This target is a small protein of the antibiotic biosynthesis monooxygenase family from the bacterium Sphaerisporangium, and the chain used here may be only one domain of it.

Target sequence: MLAYINTFVIKGDDRVFEELMAAHEEYLRTQPGFGGFELNRSDTRPGEYVNIVQWSDEDSHARLRSTKTFQVQVTNMLGIADVSCSEVVVAGADADVQSSAQSV

The binder is a nanobody, a single antibody domain that reaches its target mainly through three loops: CDR1, CDR2 and CDR3.

Starting nanobody: QVKLEESGGGLVQAGGSLRLSCAASGSTSRLGLLGWFRQAPGKEREFVADIYLNAGIIYYADSVKGRFTIYRDNYKNTVYLQMNSLKPEDTAVYYCNALVIGTTDEYWGQGTQVTVSS

Residue numbers simply count along each chain. All the structures and binding outcomes below are computed, taken from how a structure prediction model scores each variant's interface, and none has been measured.

The starting nanobody sits on a helical face of the target between D59 and G79. This face mixes greasy side chains (V72, V74, L78) with polar ones (Q71, N76) and positive ones (R65, K68). In the model, nanobody L33, Y52 and L99 cover the greasy middle, N97 hydrogen-bonds to target K68, and the CDR3 backbone at G102 and T103 hydrogen-bonds to target N76.

## T104E

What happens when a small polar residue in CDR3 becomes a negatively charged one? The first candidate carries the mutation T104E. Predicted affinity is essentially unchanged, so the starting design remains the reference. T104 only grazes target V72, and E104 does the same. A side chain with so little contact probably has little to win or lose.

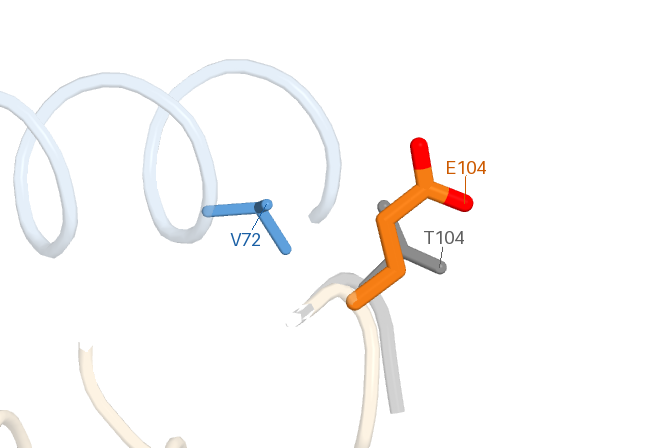
Close-up of T104E near target V72, with the old side chain in gray, the new one in orange and the target in blue. Each close-up shows one of several predicted models, with close polar atoms joined by dashes; the text goes by what most predictions agree on, which may be fewer bonds.

## I101P

Further back in CDR3, I101 rests against target G79. What does the mutation I101P do there? In silico the candidate performs on a par with the reference, which stays in place. P101 keeps the contact with G79 and adds one with T75, while framework residue F37 picks up Q71. Both side chains are nonpolar, which may be why the exchange is so even.

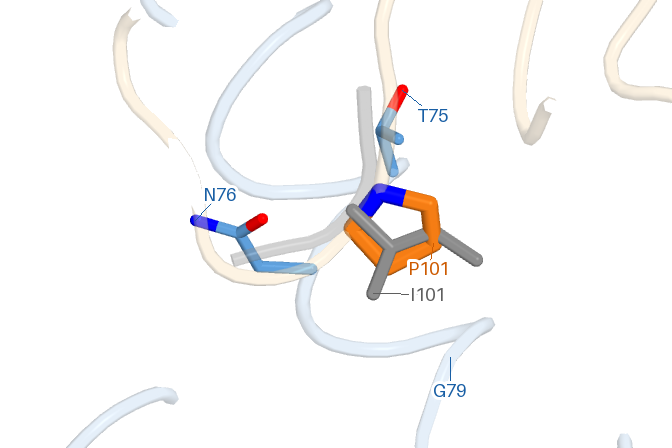
Close-up of I101P with target residues T75, N76 and G79.

## Y52N + N54Y + T103S

In CDR2, Y52 lies over target V74, T75 and L78, and the N54 side chain hydrogen-bonds to the backbone of L78. In CDR3, the backbone of T103 hydrogen-bonds to N76. What if all three residues change at once, as Y52N + N54Y + T103S? Predicted affinity is far lower, and the reference stands. The model no longer places these residues with confidence, so the new contacts can't be read. Losing the aromatic ring at 52 may contribute, but the three mutations can't be separated here.

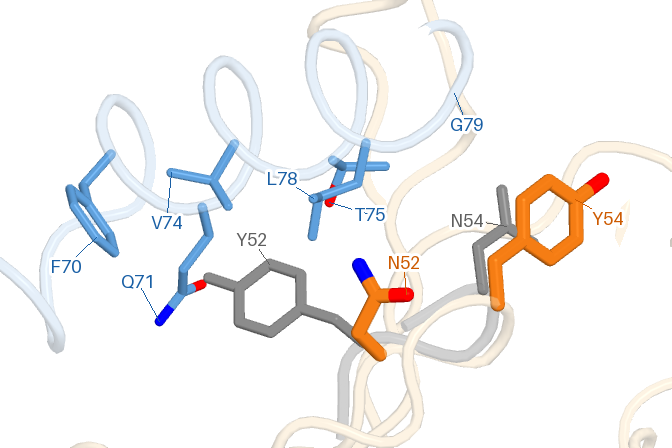
Close-up of Y52N and N54Y, laid onto the earlier design's pose, with target residues F70, Q71, V74, T75, L78 and G79.

## L99W

L99 in CDR3 nestles against target Q71 and V72. Would a much larger greasy side chain, L99W, cover more? The candidate underperforms the reference by a wide margin in silico and is set aside. This mutation is alone, so the loss belongs to it. The model gives no trustworthy placement for W99, but its bulk is a reasonable suspect: tryptophan is far larger than leucine and may not fit the same space.

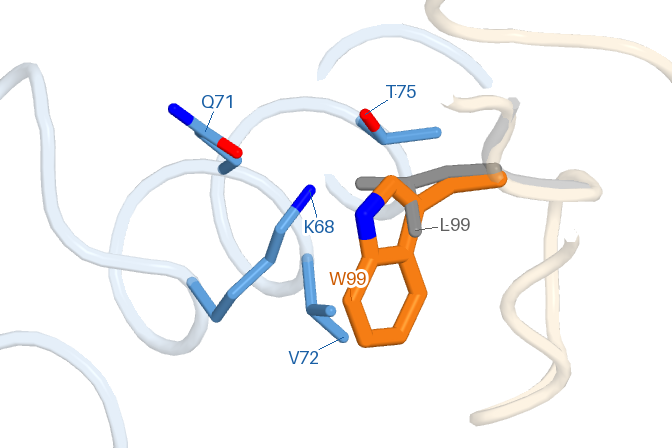
Close-up of L99W, laid onto the earlier design's pose, with target residues K68, Q71, V72 and T75.

## A55G + G56D + G102F

What does a candidate gain or lose by trimming one CDR2 residue, charging its neighbor and placing an aromatic ring in CDR3? The mutations are A55G + G56D + G102F. This candidate outperforms the reference in silico and replaces it, so all three mutations carry forward.

A55 touched target L78, and G55 gives that up. Residue 56 has no lasting contact before or after. F102 keeps the backbone hydrogen bond to N76 and adds its ring against L20, N76 and I80. N54, though unmutated, gains hydrogen bonds to the backbone of A81 and to D82. The added greasy contact from F102 is a likely help, but the trio shares the credit.

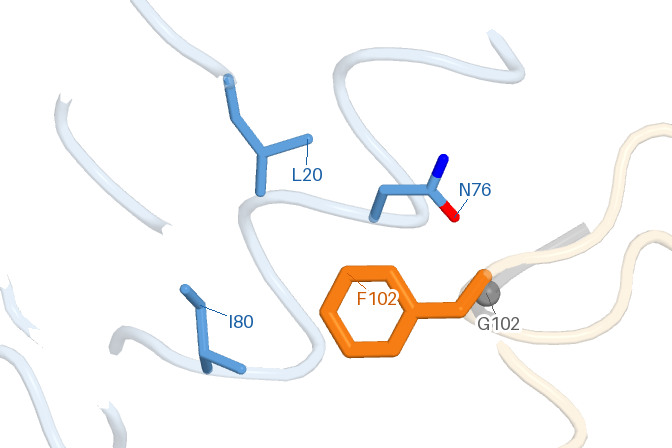
Close-up of G102F with target residues L20, N76 and I80.

## I57P + L99I + F102L

In the new reference, I57 in CDR2 touches target L78, L99 covers Q71 and V72, and F102 reaches L20, N76 and I80. Can all three take other nonpolar side chains, as I57P + L99I + F102L? Predicted affinity drops steeply, and the reference is kept. The modelled interface is too uncertain to show what became of each contact. Proline stiffens the backbone, so I57P may disturb CDR2, but nothing here isolates it from the other two.

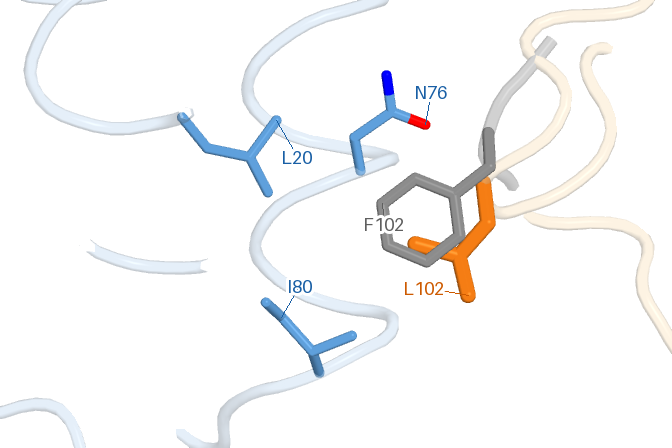
Close-up of F102L with target residues L20, N76 and I80.

## V100T

V100 sits in CDR3 between two residues that touch the target, yet it only brushes T75 and N76 itself. Does it matter if it turns polar, as V100T? Hardly: predicted affinity is about the same, and V100 stays in the reference. T100 brushes the same two residues, and F102 gains a contact with G79. Valine and threonine are similar in size, which probably helps to make the swap neutral.

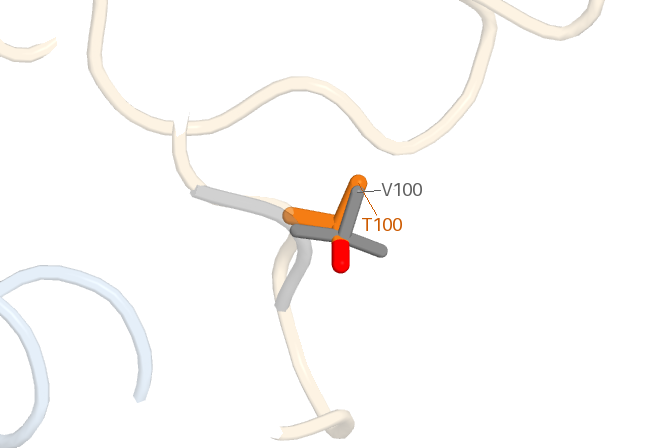
Close-up of V100T, with no target residue close enough to be drawn.

## G32T + L33S + L99S

Here two leucines that both meet target Q71, L33 in CDR1 and L99 in CDR3, become small polar residues, while G32, which lightly touches T75, gains a side chain. How does G32T + L33S + L99S fare? It falls far short of the reference in silico, and none of the three is kept. The model can't settle on a position for the new residues. Two serines offer much less greasy surface than two leucines, a plausible part of the loss, though G32T can't be excluded.

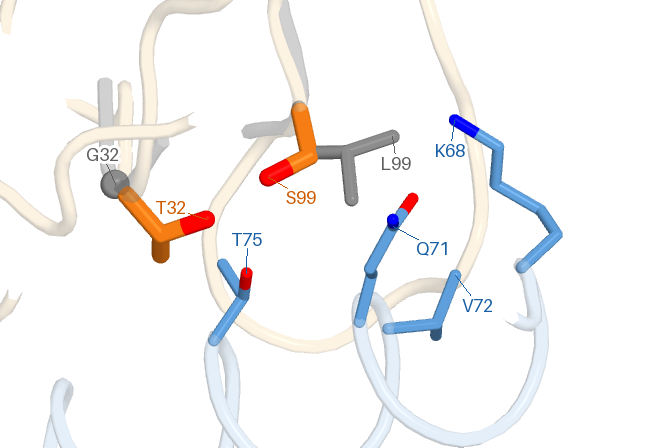
Close-up of L99S and G32T, laid onto the earlier design's pose, with target residues K68, Q71, V72 and T75.

## Y52V

In the current reference, Y52 spans target Q71, V74, T75 and L78. Is a greasy side chain enough there, or does the residue need to be larger? The mutation Y52V puts the question by itself. Predicted affinity is far lower, and Y52 stays. The drop comes from this one change, even though the model's placement of V52 is unreliable. Valine is greasy but small and has no ring, so it probably can't cover four residues as tyrosine does.

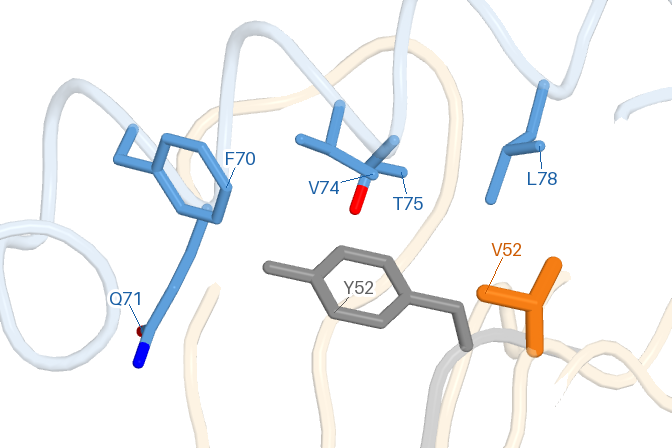
Close-up of Y52V with target residues F70, Q71, V74, T75 and L78.

## L33Q + Y52R + N97G

What if polar, charged and minimal residues replace three contacts, one in each CDR? L33 touches target Q71, Y52 covers its four residues, and N97 hydrogen-bonds to K68. The candidate L33Q + Y52R + N97G does much worse than the reference in silico, so the reference is unchanged. No new contacts can be read with confidence. Residue 52 is a strong suspect, since changing it alone was already costly. Glycine also has no side chain with which to replace N97's bond, but the shares remain unknown.

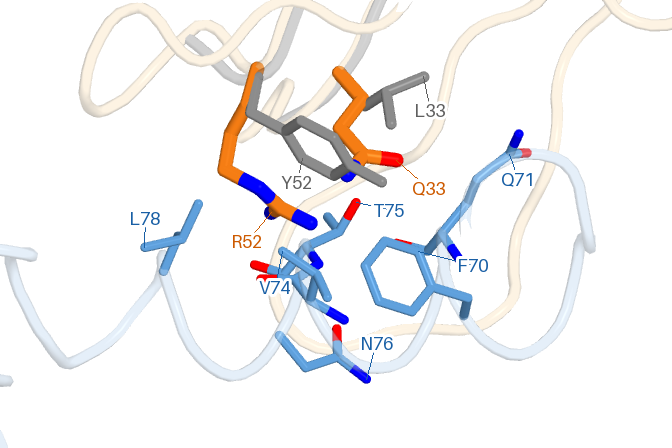
Close-up of Y52R and L33Q, laid onto the earlier design's pose, with target residues F70, Q71, V74, T75, N76 and L78.

## L33E + D50L + F102Y

Can a negative charge stand in for L33, while D50 in CDR2 turns greasy and F102 gains a hydroxyl? D50 makes only a slight contact with target Q71; L33 and F102 are more engaged. With L33E + D50L + F102Y, predicted affinity is far lower, and the reference holds. Again the modelled contacts are too uncertain to interpret. A charge in place of a greasy side chain is often costly at an interface, so L33E is a fair suspect, but not a proven one.

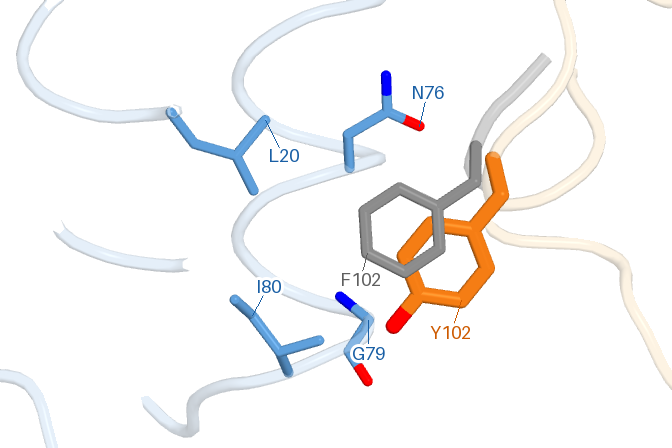
Close-up of F102Y with target residues L20, N76, G79 and I80.

## N54A

The side chain of N54 hydrogen-bonds to the backbone of target L78 and A81 and to D82. What remains if that side chain is cut back to a methyl group, as N54A? The candidate underperforms in silico, a clear loss though not a collapse, and N54 is retained. A54 keeps only a faint touch on L78. Alanine's side chain can't hydrogen-bond, and as this mutation is alone, the missing bonds are the likely reason.

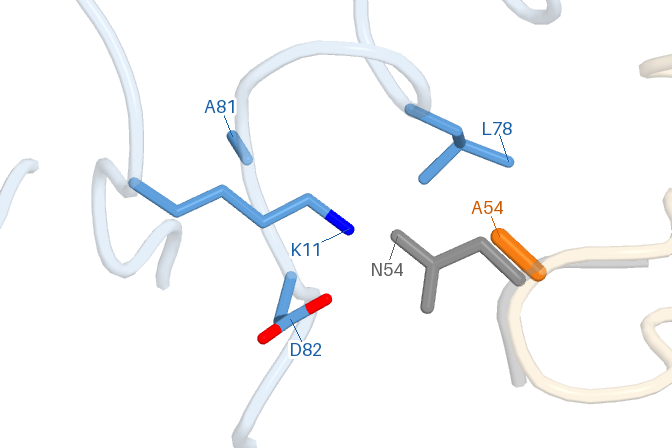
Close-up of N54A with target residues K11, L78, A81 and D82.

## D56G + I57L + F102G

Two of these mutations, D56G and F102G, restore residues of the starting nanobody; the third, I57L, reshapes a greasy side chain in CDR2. What does D56G + I57L + F102G do together? Predicted affinity falls sharply, and the reference keeps its place.

This time the contacts are readable. G102 retains its backbone hydrogen bond to target N76 but loses the ring's contacts with L20, N76 and I80. L57 has only weak touches on L78, A101 and Q102. Elsewhere, Y52 lets go of Q71, and N54 loses its bonds to A81 and D82. Less greasy coverage probably contributes, without showing which mutation matters most.

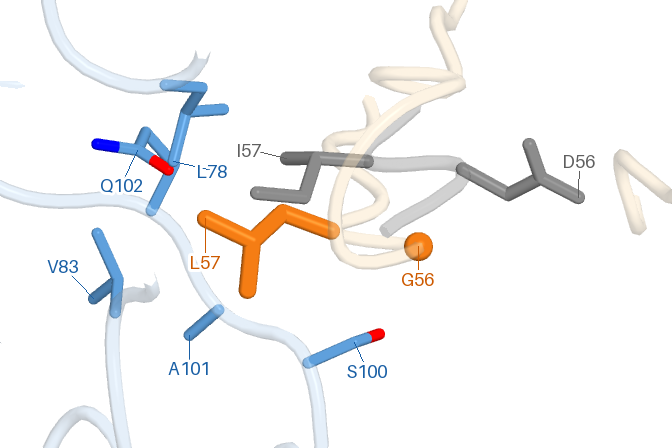
Close-up of I57L and D56G with target residues L78, V83, S100, A101 and Q102.

## D50S + L99T + T103M

Here D50 loses its charge, L99 becomes smaller and partly polar, and T103, which lightly touches target V72 and N76, becomes longer and greasy. Where does D50S + L99T + T103M land? It comes out level with the reference in silico, so the reference is not replaced. S50 gives up a slight contact with Q71, and M103 touches what T103 did. T99 trades Q71 for T75 while holding V72. Threonine still has a methyl group to offer, which may help it to serve here.

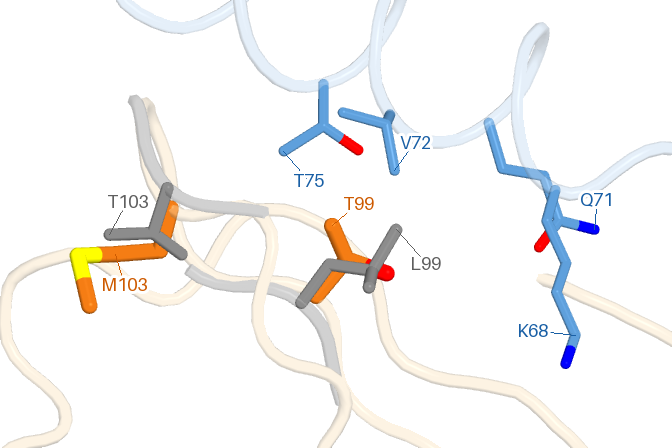
Close-up of L99T and T103M with target residues K68, Q71, V72 and T75.

## L33Q + V100F + E106D

E106, at the end of CDR3, both lies against target K68 and forms a salt bridge with it. Can a shorter acid do the same while L33 turns polar and V100 gains a ring? The candidate L33Q + V100F + E106D underperforms by a large margin in silico, and the reference remains.

D106 keeps the salt bridge but not the closer contact along K68. Q33 drops Q71 for a light touch on T75, Y52 loses Q71 too, and F100 adds nothing beyond V100's faint contacts. Nanobody D62 also comes near target E58, a pairing of like charges. Weaker cover over Q71 is one plausible cause among several.

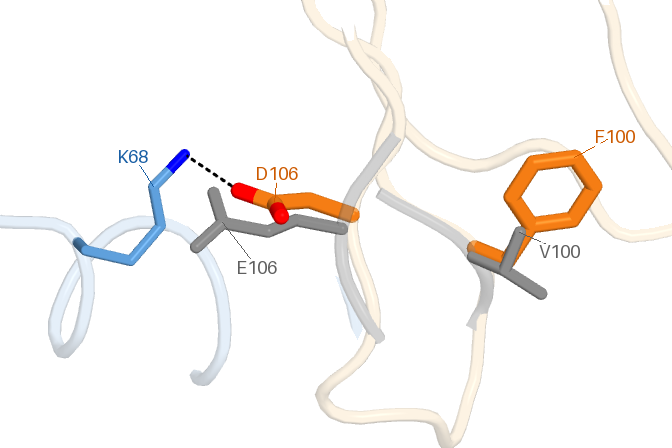
Close-up of E106D and V100F with target residue K68.

## T104E, on the current reference

T104E has been seen before, on the starting nanobody. Does it behave the same now that G55, D56 and F102 are in place? It does not: the candidate now has higher predicted affinity than the reference, and E104 carries forward. Yet neither T104 nor E104 makes a lasting contact with the target in this model, so the contacts don't explain the gain. The result does show that a mutation's predicted effect can depend on its background.

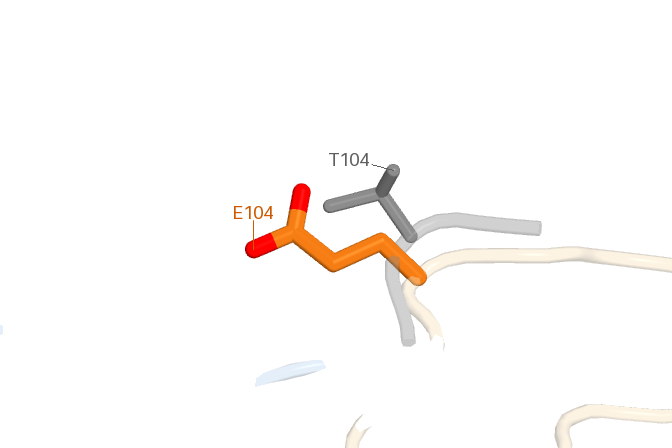
Close-up of T104E, with no target residue close enough to be drawn.

## L33Y + I101Y + F102L

What if two greasy contact residues become tyrosines, while the ring at 102 gives way to leucine? The mutations are L33Y + I101Y + F102L. Predicted affinity is higher, and the candidate becomes the reference with all three.

Y33 keeps its place against target Q71, hydrogen-bonds to it and also reaches T75. Y101 holds G79 and adds T75. L102 loses L20 and I80 but keeps N76, including the backbone hydrogen bond. Tyrosine combines a broad ring with a polar group, which plausibly suits this mixed surface, though the gain belongs to the set.

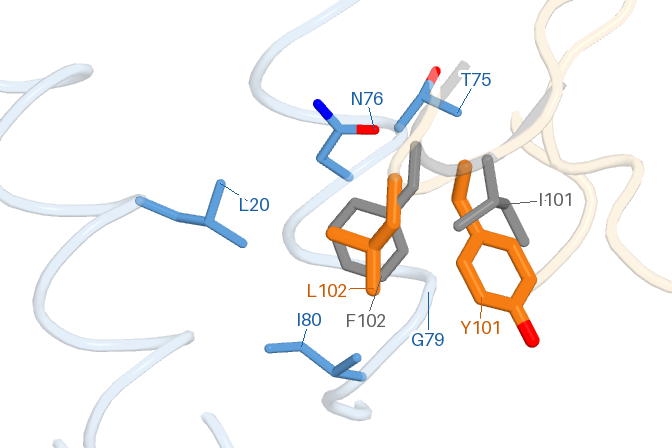
Close-up of F102L and I101Y with target residues L20, T75, N76, G79 and I80.

## Where the design stands

This last reference is the best design overall, with predicted affinity far higher than the starting nanobody's. It differs by L33Y, A55G, G56D, I101Y, G102L and T104E.

Best nanobody: QVKLEESGGGLVQAGGSLRLSCAASGSTSRLGYLGWFRQAPGKEREFVADIYLNGDIIYYADSVKGRFTIYRDNYKNTVYLQMNSLKPEDTAVYYCNALVYLTEDEYWGQGTQVTVSS

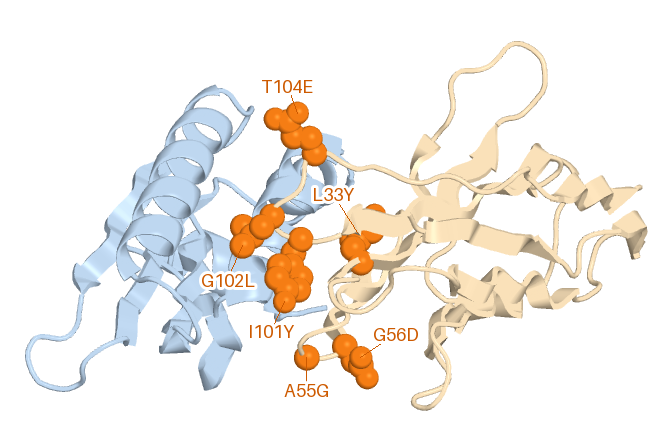
The whole complex, with the target in pale blue, the nanobody in pale orange and the side chains that differ from the start as orange spheres.

## What this target wants from a binder

The predictions favor a broad, partly aromatic cover over Q71, V72, T75 and L78, pinned at its edges by polar contacts.

Position 52 makes the clearest demand: it wants tyrosine, and even greasy valine alone is very costly. Position 54 wants asparagine, whose side chain bonds to L78, A81 and D82; alanine alone is worse. Position 99 wants a modest side chain with some greasy surface. Leucine serves, threonine is tolerated in a combination, and tryptophan alone fails badly.

Other lessons come from combinations and are less certain. Position 33 does well with leucine or tyrosine, while serine, glutamine and glutamate appear only in losing sets. Position 101 accepts isoleucine, proline or tyrosine. At 102, phenylalanine and leucine each appear in a winning set, but leucine also appears in a losing one; the backbone bond to N76 survives with glycine, phenylalanine or leucine. I57 is best left alone for now, since both of its replacements came in losing sets.

Near K68, N97 and E106 supply a hydrogen bond and a salt bridge, and the sets that altered them lost heavily. Around D59, where nanobody D62 already brings a like charge close, more negative charge looks unwise as a matter of general chemistry. Positions 100 and 104 touch little, so contacts give poor guidance there, and E104 is a reminder to retry a neutral mutation once its surroundings have changed.